# Nanobody substitutions around Tyr94 of Arabidopsis At1g01640

Tyr94 is the residue to know on this site of the Arabidopsis thaliana BTB/POZ domain-containing protein At1g01640. It sits in a helix and offers a binder an aromatic ring to pack against, plus hydroxyl and backbone groups for hydrogen bonds. All three CDR loops of the starting nanobody touch it.

Target sequence: MTEAEQKAAFLGGLVVSFKEQMHTDVLVKPGEEAPPIPTHKAVLAARSKVFRNMLDSDECKTSPEESITLPDLSHDELKSLLEFLYSGNLKAPYNQYRSLYLAADKYDISYLQDVCRNHFIASLSSRNVLDILELASIPCDTILKDAAINHIVKHMEEVVVPMKYETFVQRNPDLSVEITRAYLRETKAKAKDHGAPLNGNTRPRIW

Starting nanobody: QVQLVESGGALVQPGGSLRLSCAASGFTFSDYLMQWYRQAPGKEREWVAGQSGNGVTLVYEDSVKGRFTISRDDARNTVYLQMNSLKPEDTAVYYCAAKSYMDNNYDYWGQGTQVTVSS

Here is the predicted structure of the unmutated complex.
């Protein structure tokens, strides 16, 4: 067994303590009526400054059993989040990733946010890119936003012709302006690369 | 109309291999996450593996990682689960599911295919 395998096995004892509920000292409640999940304060506080503050709050200290509530997560999503805090590996069905991405921002768990972001970037398609762009705007995630806008610009017809784009514009007029400006920058760059003169005689409108 | 049909389930000895197929119709794969679930007798249905709609990203539950491989054939609109080094605890009905990232109203399930691993 390599030293790396020995270290992984050693750290795996923390995951076992979570799964077997060994010596837990706090309950974490989801946003639905479901059993609370016994957890360790030390792990929560080590992984998130937000959880550390919640554990120190009067709300946690005044409950009959010490507990915190994560209202934006289902029971299964909460279980996936908590297992991630122990293991550092996200092993969850992909349909949970939207909620986990938003929770990672809310609770300041930067590595969970990175894991979810990398998945969204790798899975970009012309059919999902508008949804992913809207998602990125919630935490103001410029990395994911830029990746989404770049995909839209490269696949402009595929993205803007369907009716889904009209609905997107109604919900997100500011993002639609950003997409338009990004497309124009790309169009000017292509015209310059092919030696075509820029069509620069139109005066911009001021609103 | 969305339809998912699993096939390839069989009785196999421990250590054996099987390949499950899930043929999809009525939608384009890029719109849906394709996932495999399983349910052993008397147990809750559990997630096994997932693949993004564009096929680029894959995720596995720990007990199957390294033994099972999810893949796709775009020309046949089919998702596969290659199962190697099968164990008796892999005995279950296996279901494929089409799930949405952003819209939970369109979860589609197949009828299931039985996998039995016994000596």
């Amino acid at each position: 067994m390599t030293e790396a395998e020995q270290k992984a096995a050693f750290l795996g004892g923390l995951v076992v303590s979570f799964k077997e509920q060994m010596h837990t000292d706090v309950l974490v409640k989801p946003g639905e009526e479901a059993p609370p999940i016994p957890t360790h304060k030390a792990v929560l506080a080590a992984r998130s400054k937000v959880f550390r503050n919640m554990l120190d709050s009067d709300e946690c200290k005044t409950s009959p059993e010490e507990s915190i509530t994560l209202p934006d997560l289902s029971h299964d999503e909460l279980k996936s989040l908590l297992e991630f805090l122990y293991s550092g590996n996200l092993k969850a069905p992909y349909n949970q990733y939207r909620s986990l991405y938003l929770a990672a921002d809310k609770y300041d768990i930067s590595y969970l946010q990175d894991v979810c972001r990398n998945h969204f970037i790798a899975s970009l398609s012309s059919r999902n890119v508008l949804d992913i762009l809207e998602l990125a705007s919630i935490p103001c995630d410029t990395i994911l936003k830029d990746a989404a806008i770049n995909h839209i610009v490269k696949h402009m017809e595929e993205v803007v012709v369907p009716m889904k784009y009209e609905t997107f514009v109604q919900r997100n007029p500011d993002l639609s302006v950003e997409i338009t400006r990004a497309y124009l920058r790309e169009t000017k760059a292509k015209a310059k690369d092919h030696g075509a003169p820029l069509n620069g005689n139109t005066r911009p409108r001021i609103w | 109309q969305v339809q998912l049909v699993e096939s390839g389930g069989a009785l196999v000895q421990p250590g054996g291999s099987l390949r499950l197929s899930c043929a999809a119709s009525g939608f384009t794969f890029s719109d849906y996450l394709m996932q495999w679930y399983r349910q052993a007798p008397g147990k809750e249905r559990e997630w096994v593996a997932g693949q993004s709609g564009n096929g680029v990203t894959l995720v596995y539950e720990d007990s199957v990682k390294g033994r099972f491989t999810i893949s796709r054939d775009d020309a046949r609109n089919t998702v596969y689960l290659q199962m190697n080094s099968l164990k008796p605890e892999d005995t279950a009905v296996y279901y494929c599911a089409a799930k949405s990232y952003m819209d939970n109203n369109y979860d589609y399930w197949g009828q299931g295919t039985q996998v039995t691993v016994s000596s």

The structures and outcomes here are a model's predictions, plausible but unverified by experiment. Numbering runs sequentially along each chain and follows no antibody scheme.

## Step 1: Val56 to Glu

Changing binder Val56 to Glu gives a large predicted loss against the starting design. This CDR2 valine only grazes target Ala122, yet with glutamate the model finds no reliable binding arrangement. A charge may be costly beside that small nonpolar side chain, and valine stays.

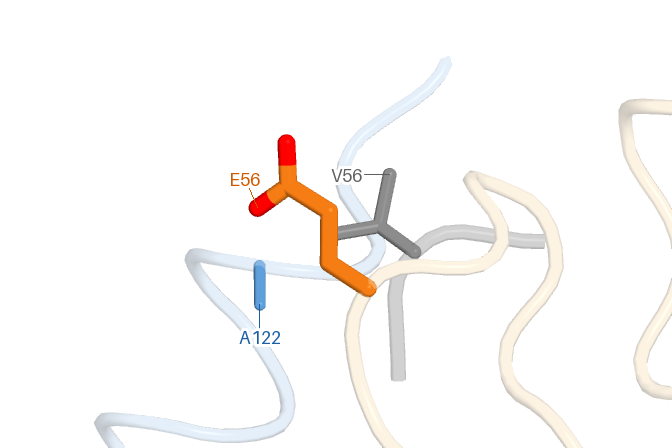
Val56 to Glu near target Ala122, with the old side chain gray, the new one orange and target residues blue. Throughout, dashed lines are the polar contacts of just the one model drawn; the description keeps to bonds found in a majority of the models.

## Step 2: Val56 to Arg

In the modelled complex, the Val56 to Arg variant binds far less favorably than the running best, still the starting design. Again the binder has no dependable placement. Since both charges fail, the likely problem is putting a long, charged side chain where a compact hydrophobic one fits.

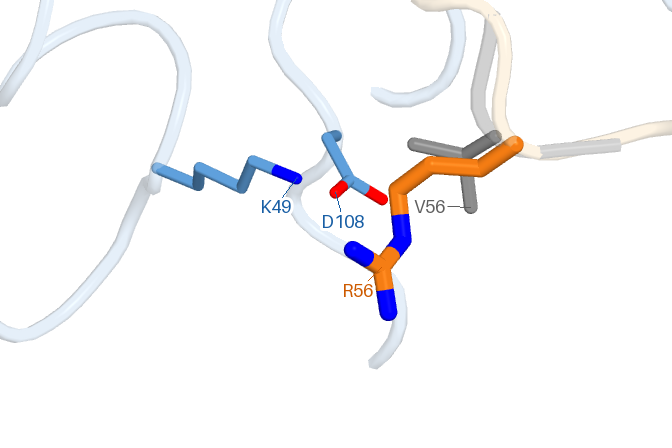
Val56 to Arg, with the old binder overlaid on the new pose and target Lys49 and Asp108 drawn.

## Step 3: Leu58 to Ile

The binder carrying Leu58 to Ile is predicted to outperform the running best and replaces it. Either residue at this CDR2 position hydrogen-bonds to target Tyr94 through its backbone, while elsewhere binder Tyr101 loses a hydrogen bond to target Ser123. These contacts don't explain the gain, though beta-branched isoleucine might steady an extended backbone.

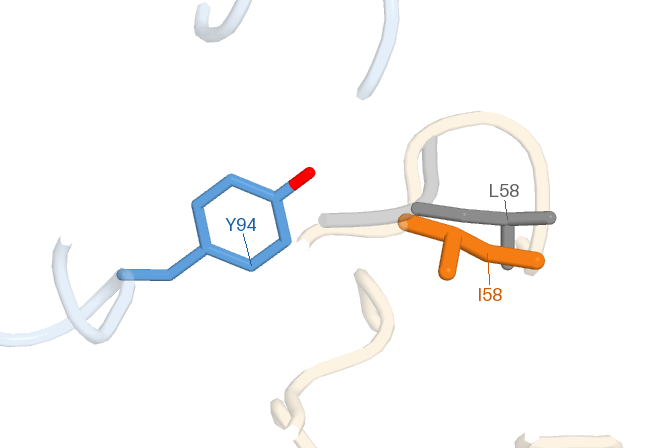
Leu58 to Ile beside target Tyr94.

## Step 4: Gln35 to Trp

For Gln35 to Trp, the computed verdict is a heavy loss. The CDR1 glutamine rests against target Pro93 and hydrogen-bonds to Asn95 and the Tyr94 backbone. Tryptophan yields no convincing complex, probably because its double ring is too large for this partly polar spot.

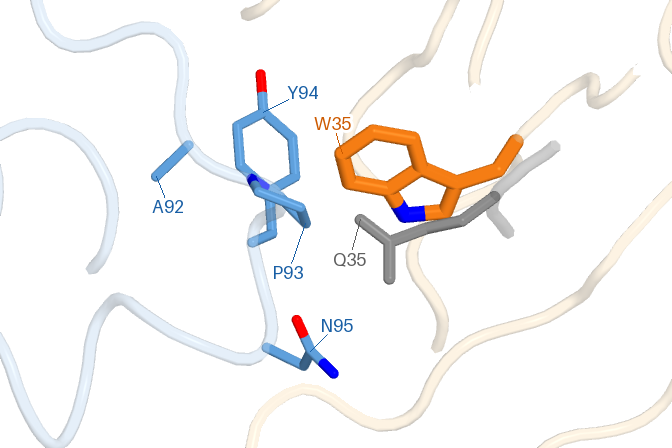
Gln35 to Trp with target Ala92, Pro93, Tyr94 and Asn95.

## Step 5: Val59 to Phe

Modelled binding is far less favorable with Val59 to Phe than for the running best. The valine, in CDR2, lies against target Tyr94. Pairing two aromatic rings can be productive, but here the docking becomes uncertain, which suggests that phenylalanine lacks room.

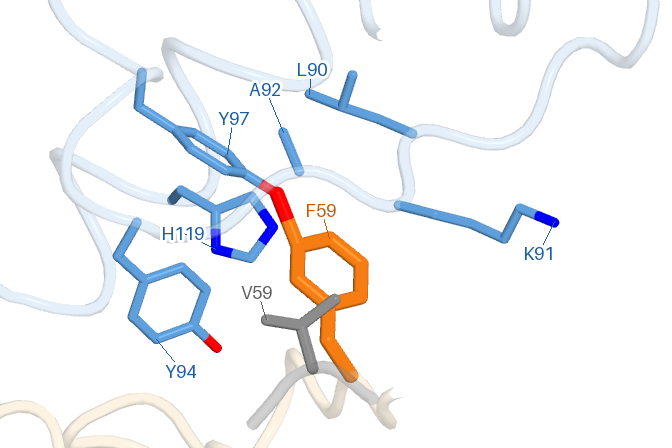
Val59 to Phe among target residues including Lys91, Tyr94 and Tyr97.

## Step 6: Gln35 to His

With Gln35 to His, the binder beats the running best in predicted binding, and the substitution is carried forward. Histidine keeps the contact with target Pro93 and the hydrogen bond to the Tyr94 backbone, trading the Asn95 bond for packing against Tyr94.

Elsewhere, binder Val56 and Thr57 settle against target Ala122 and His119 respectively, while binder Thr28 leaves target Arg127. A small polar ring plausibly adds packing surface without the crowding expected from tryptophan.

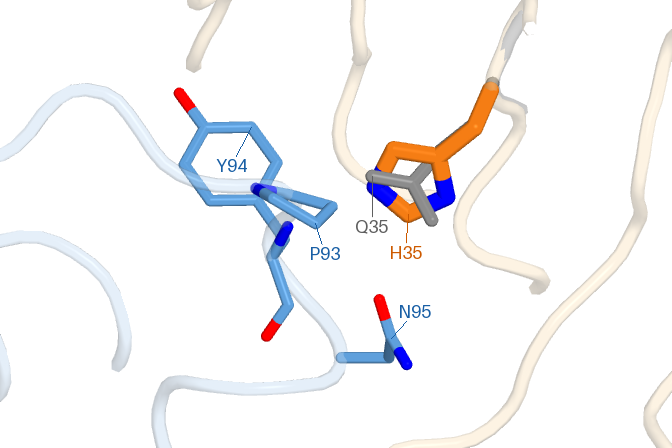
Gln35 to His with target Pro93, Tyr94 and Asn95.

## Step 7: Leu33 to Phe

Leu33 to Phe comes out as a large predicted loss. The CDR1 leucine nestles against target Tyr94 and Asn95, and its replacement leaves no trustworthy pose. Both side chains are hydrophobic, so the ring's size and rigidity are the likelier trouble.

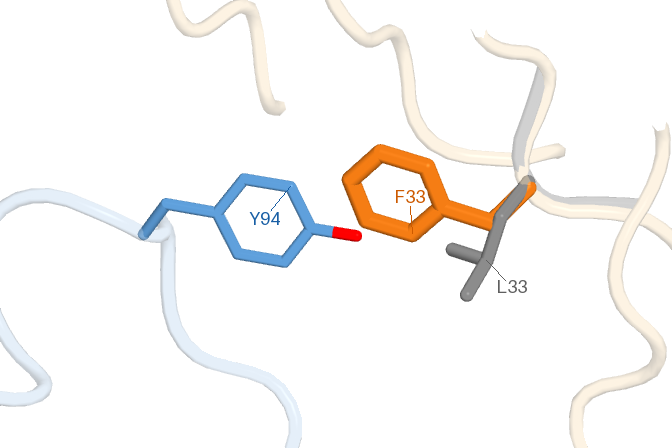
Leu33 to Phe near target Tyr94, with the old binder superimposed on the new pose.

## Step 8: Tyr101 to Leu and Met102 to Trp

The variant combining Tyr101 to Leu and Met102 to Trp is computed to bind far less favorably than the running best. In CDR3, Tyr101 touches target Tyr94, His119 and Phe120 and hydrogen-bonds to His119. Binder Met102 lies against target Arg98, Asp131 and Leu135.

The double variant cannot be placed with confidence. Leucine gives up a ring and a hydroxyl while tryptophan adds considerable bulk, and either or both could be responsible.

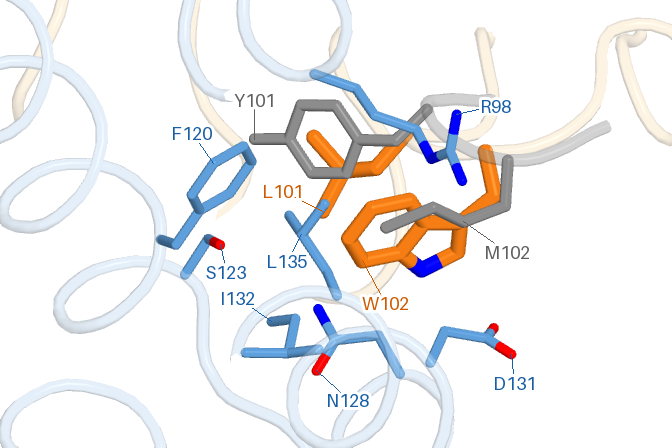
Tyr101 to Leu and Met102 to Trp, with target residues including Arg98, Phe120, Asp131 and Leu135.

## Step 9: Asp31 to Gly

Carrying Asp31 to Gly, the binder falls far short of the running best in the prediction. The CDR1 aspartate contacts target Arg127, with which it forms a salt bridge in the starting design. Glycine gives no well-defined complex, perhaps because it removes the complementary charge and loosens the loop.

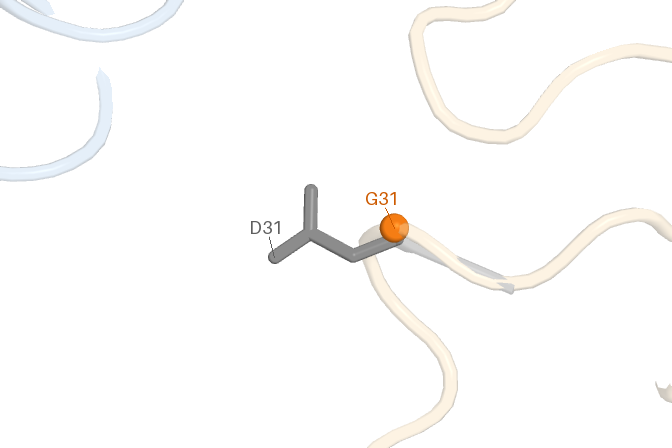
Asp31 to Gly, with the old binder overlaid on the new pose and no target residue close enough to draw.

## Step 10: Val59 to Ile and Met102 to Phe

Val59 to Ile with Met102 to Phe earns a slight predicted gain, and both join the running best. Binder Ile59 keeps its contact with target Tyr94 and also reaches Lys91. Binder Phe102 retains methionine's partners, target Arg98, Asp131 and Leu135, and adds Ile132.

Modestly fuller hydrophobic packing is a reasonable explanation, although neither substitution can be credited alone.

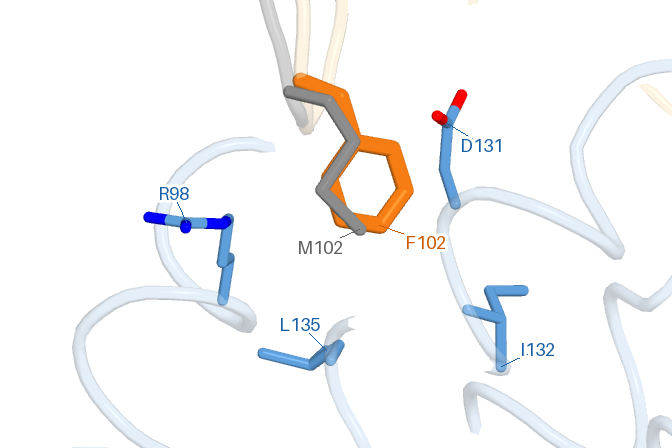
Met102 to Phe with target Arg98, Asp131, Ile132 and Leu135.

## Step 11: Gly50 to Val

In the model, Gly50 to Val binds much less favorably than the running best. This CDR2 glycine has only marginal contact with target Tyr94, but valine leaves the binding mode unresolved. Having no side chain may be what leaves space for the tyrosine and the binder residues around it.

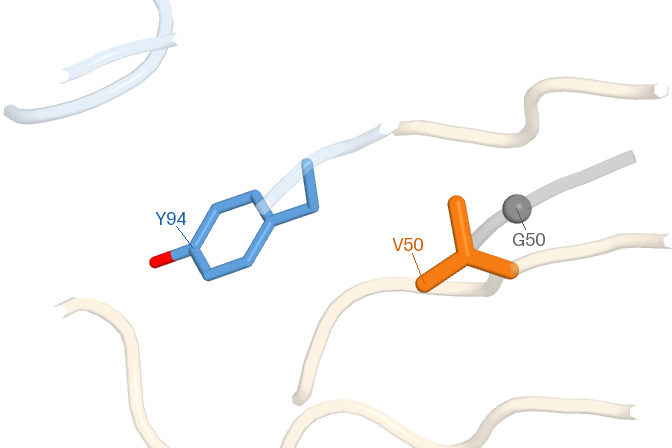
Gly50 to Val beside target Tyr94.

## Step 12: Gln51 to Met and Gly53 to Ser

The binder with Gln51 to Met and Gly53 to Ser is predicted to edge past the running best, so both CDR2 substitutions stay. Position 51 just brushes target Tyr94 before and after. Ser53 lightly touches target Asn128, where glycine has no steady partner. Such faint contacts don't explain the small gain or show which substitution matters.

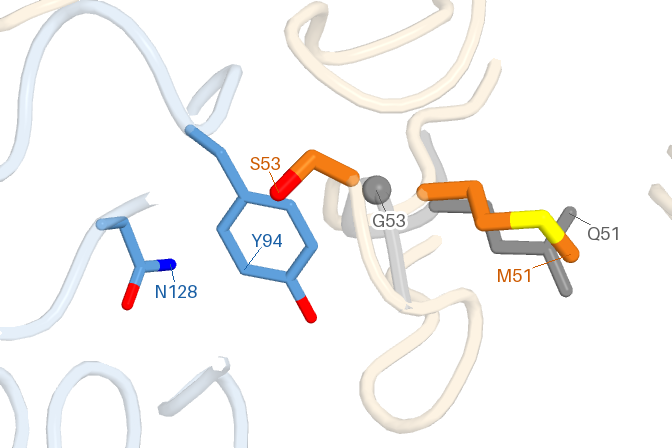
Gln51 to Met and Gly53 to Ser with target Tyr94 and Asn128.

## Step 13: Ser30 to Gln and Thr57 to Leu

The computed verdict on Ser30 to Gln with Thr57 to Leu is roughly neutral, and neither is kept. Position 30, in CDR1, skims target Arg127 either way. In CDR2, Thr57 contacts target Tyr94 and Ala122 and hydrogen-bonds to His119, whereas leucine packs against all three without that bond.

Binder Ser52 and Asp62 gain packing with target Tyr94 and Lys91 respectively. Meanwhile binder Trp47, Val56 and Tyr101 lose theirs with target Lys91, Ala122 and Tyr94, in that order. The gains and losses may simply cancel.

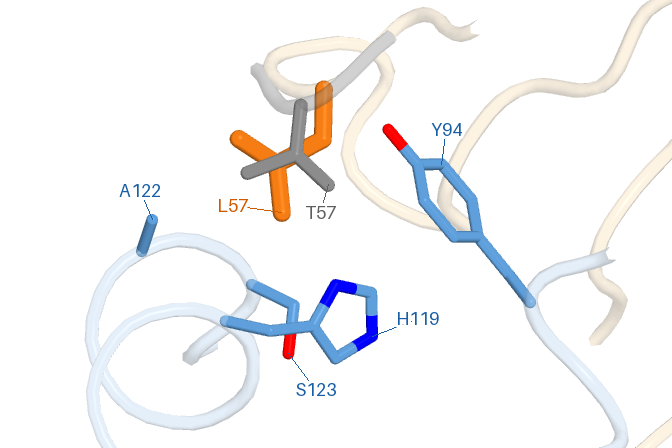
Thr57 to Leu with target Tyr94, His119, Ala122 and Ser123.

## Step 14: Thr57 to Ile

The Thr57 to Ile variant is modelled to bind far less favorably than the running best. Like leucine, isoleucine contacts target Tyr94, His119 and Ala122 and forfeits the His119 hydrogen bond, though its backbone gains one to Tyr94.

At target Arg127, binder Asp31 trades its salt bridge for packing, and binder Tyr32 adds packing and a hydrogen bond. Binder Leu33 loses target Asn95, and binder Asn54 loses its bond to the target Ser123 backbone. Because the leucine-containing variant holds level, the missing hydroxyl alone is an unlikely cause. Isoleucine's particular shape may shift the surrounding interface.

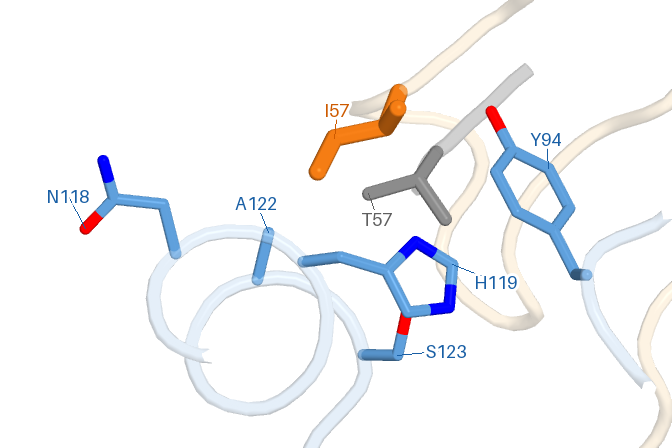
Thr57 to Ile with target Tyr94, Asn118, His119, Ala122 and Ser123.

## What this target wants from a binder

The best of the series is the step 12 design, predicted to bind far better than the start and with a confidently modelled interface. It carries Gln35 to His, Gln51 to Met, Gly53 to Ser, Leu58 to Ile, Val59 to Ile and Met102 to Phe.

Final sequence: QVQLVESGGALVQPGGSLRLSCAASGFTFSDYLMHWYRQAPGKEREWVAGMSSNGVTIIYEDSVKGRFTISRDDARNTVYLQMNSLKPEDTAVYYCAAKSYFDNNYDYWGQGTQVTVSS

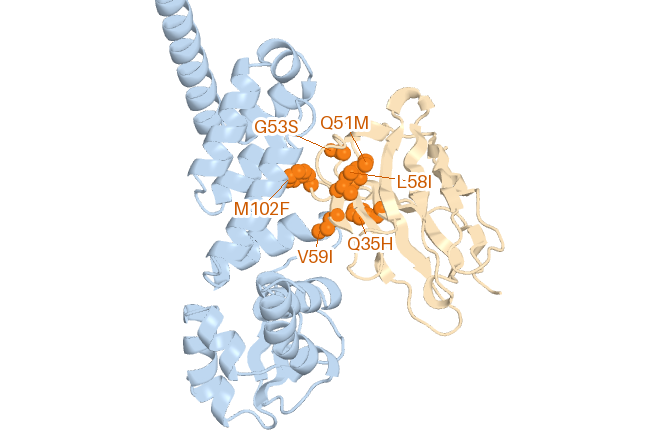
The final complex, with the target pale blue, the binder pale orange and side chains that differ from the start as orange spheres.

The predictions favor a close fit around target Tyr94. On the binder, that means aliphatic side chains at 33 and 59, a small polar ring at 35, isoleucine at 58 with its backbone hydrogen bond, and Tyr101 spanning target Tyr94 and Phe120. Binder Thr57 adds a hydrogen bond to target His119, and Phe102 suits the helical patch of target Arg98, Asp131 and Ile132.

Around that center, the favored design pairs binder Asp31 and Asp62 with target Arg127 and Lys91 in salt bridges. Framework Trp47 covers target Lys91 to Pro93, and binder Asn54 hydrogen-bonds to the target backbone from Ala122 to Leu124. Of these four binder positions, only 31 is varied here.

The predictions argue against either charge at binder position 56, phenylalanine at 33 or 59, tryptophan at 35, valine at 50, glycine at 31, isoleucine at 57, and Leu101 combined with Trp102. Near target Tyr94, they favor small adjustments of shape over large additions of bulk.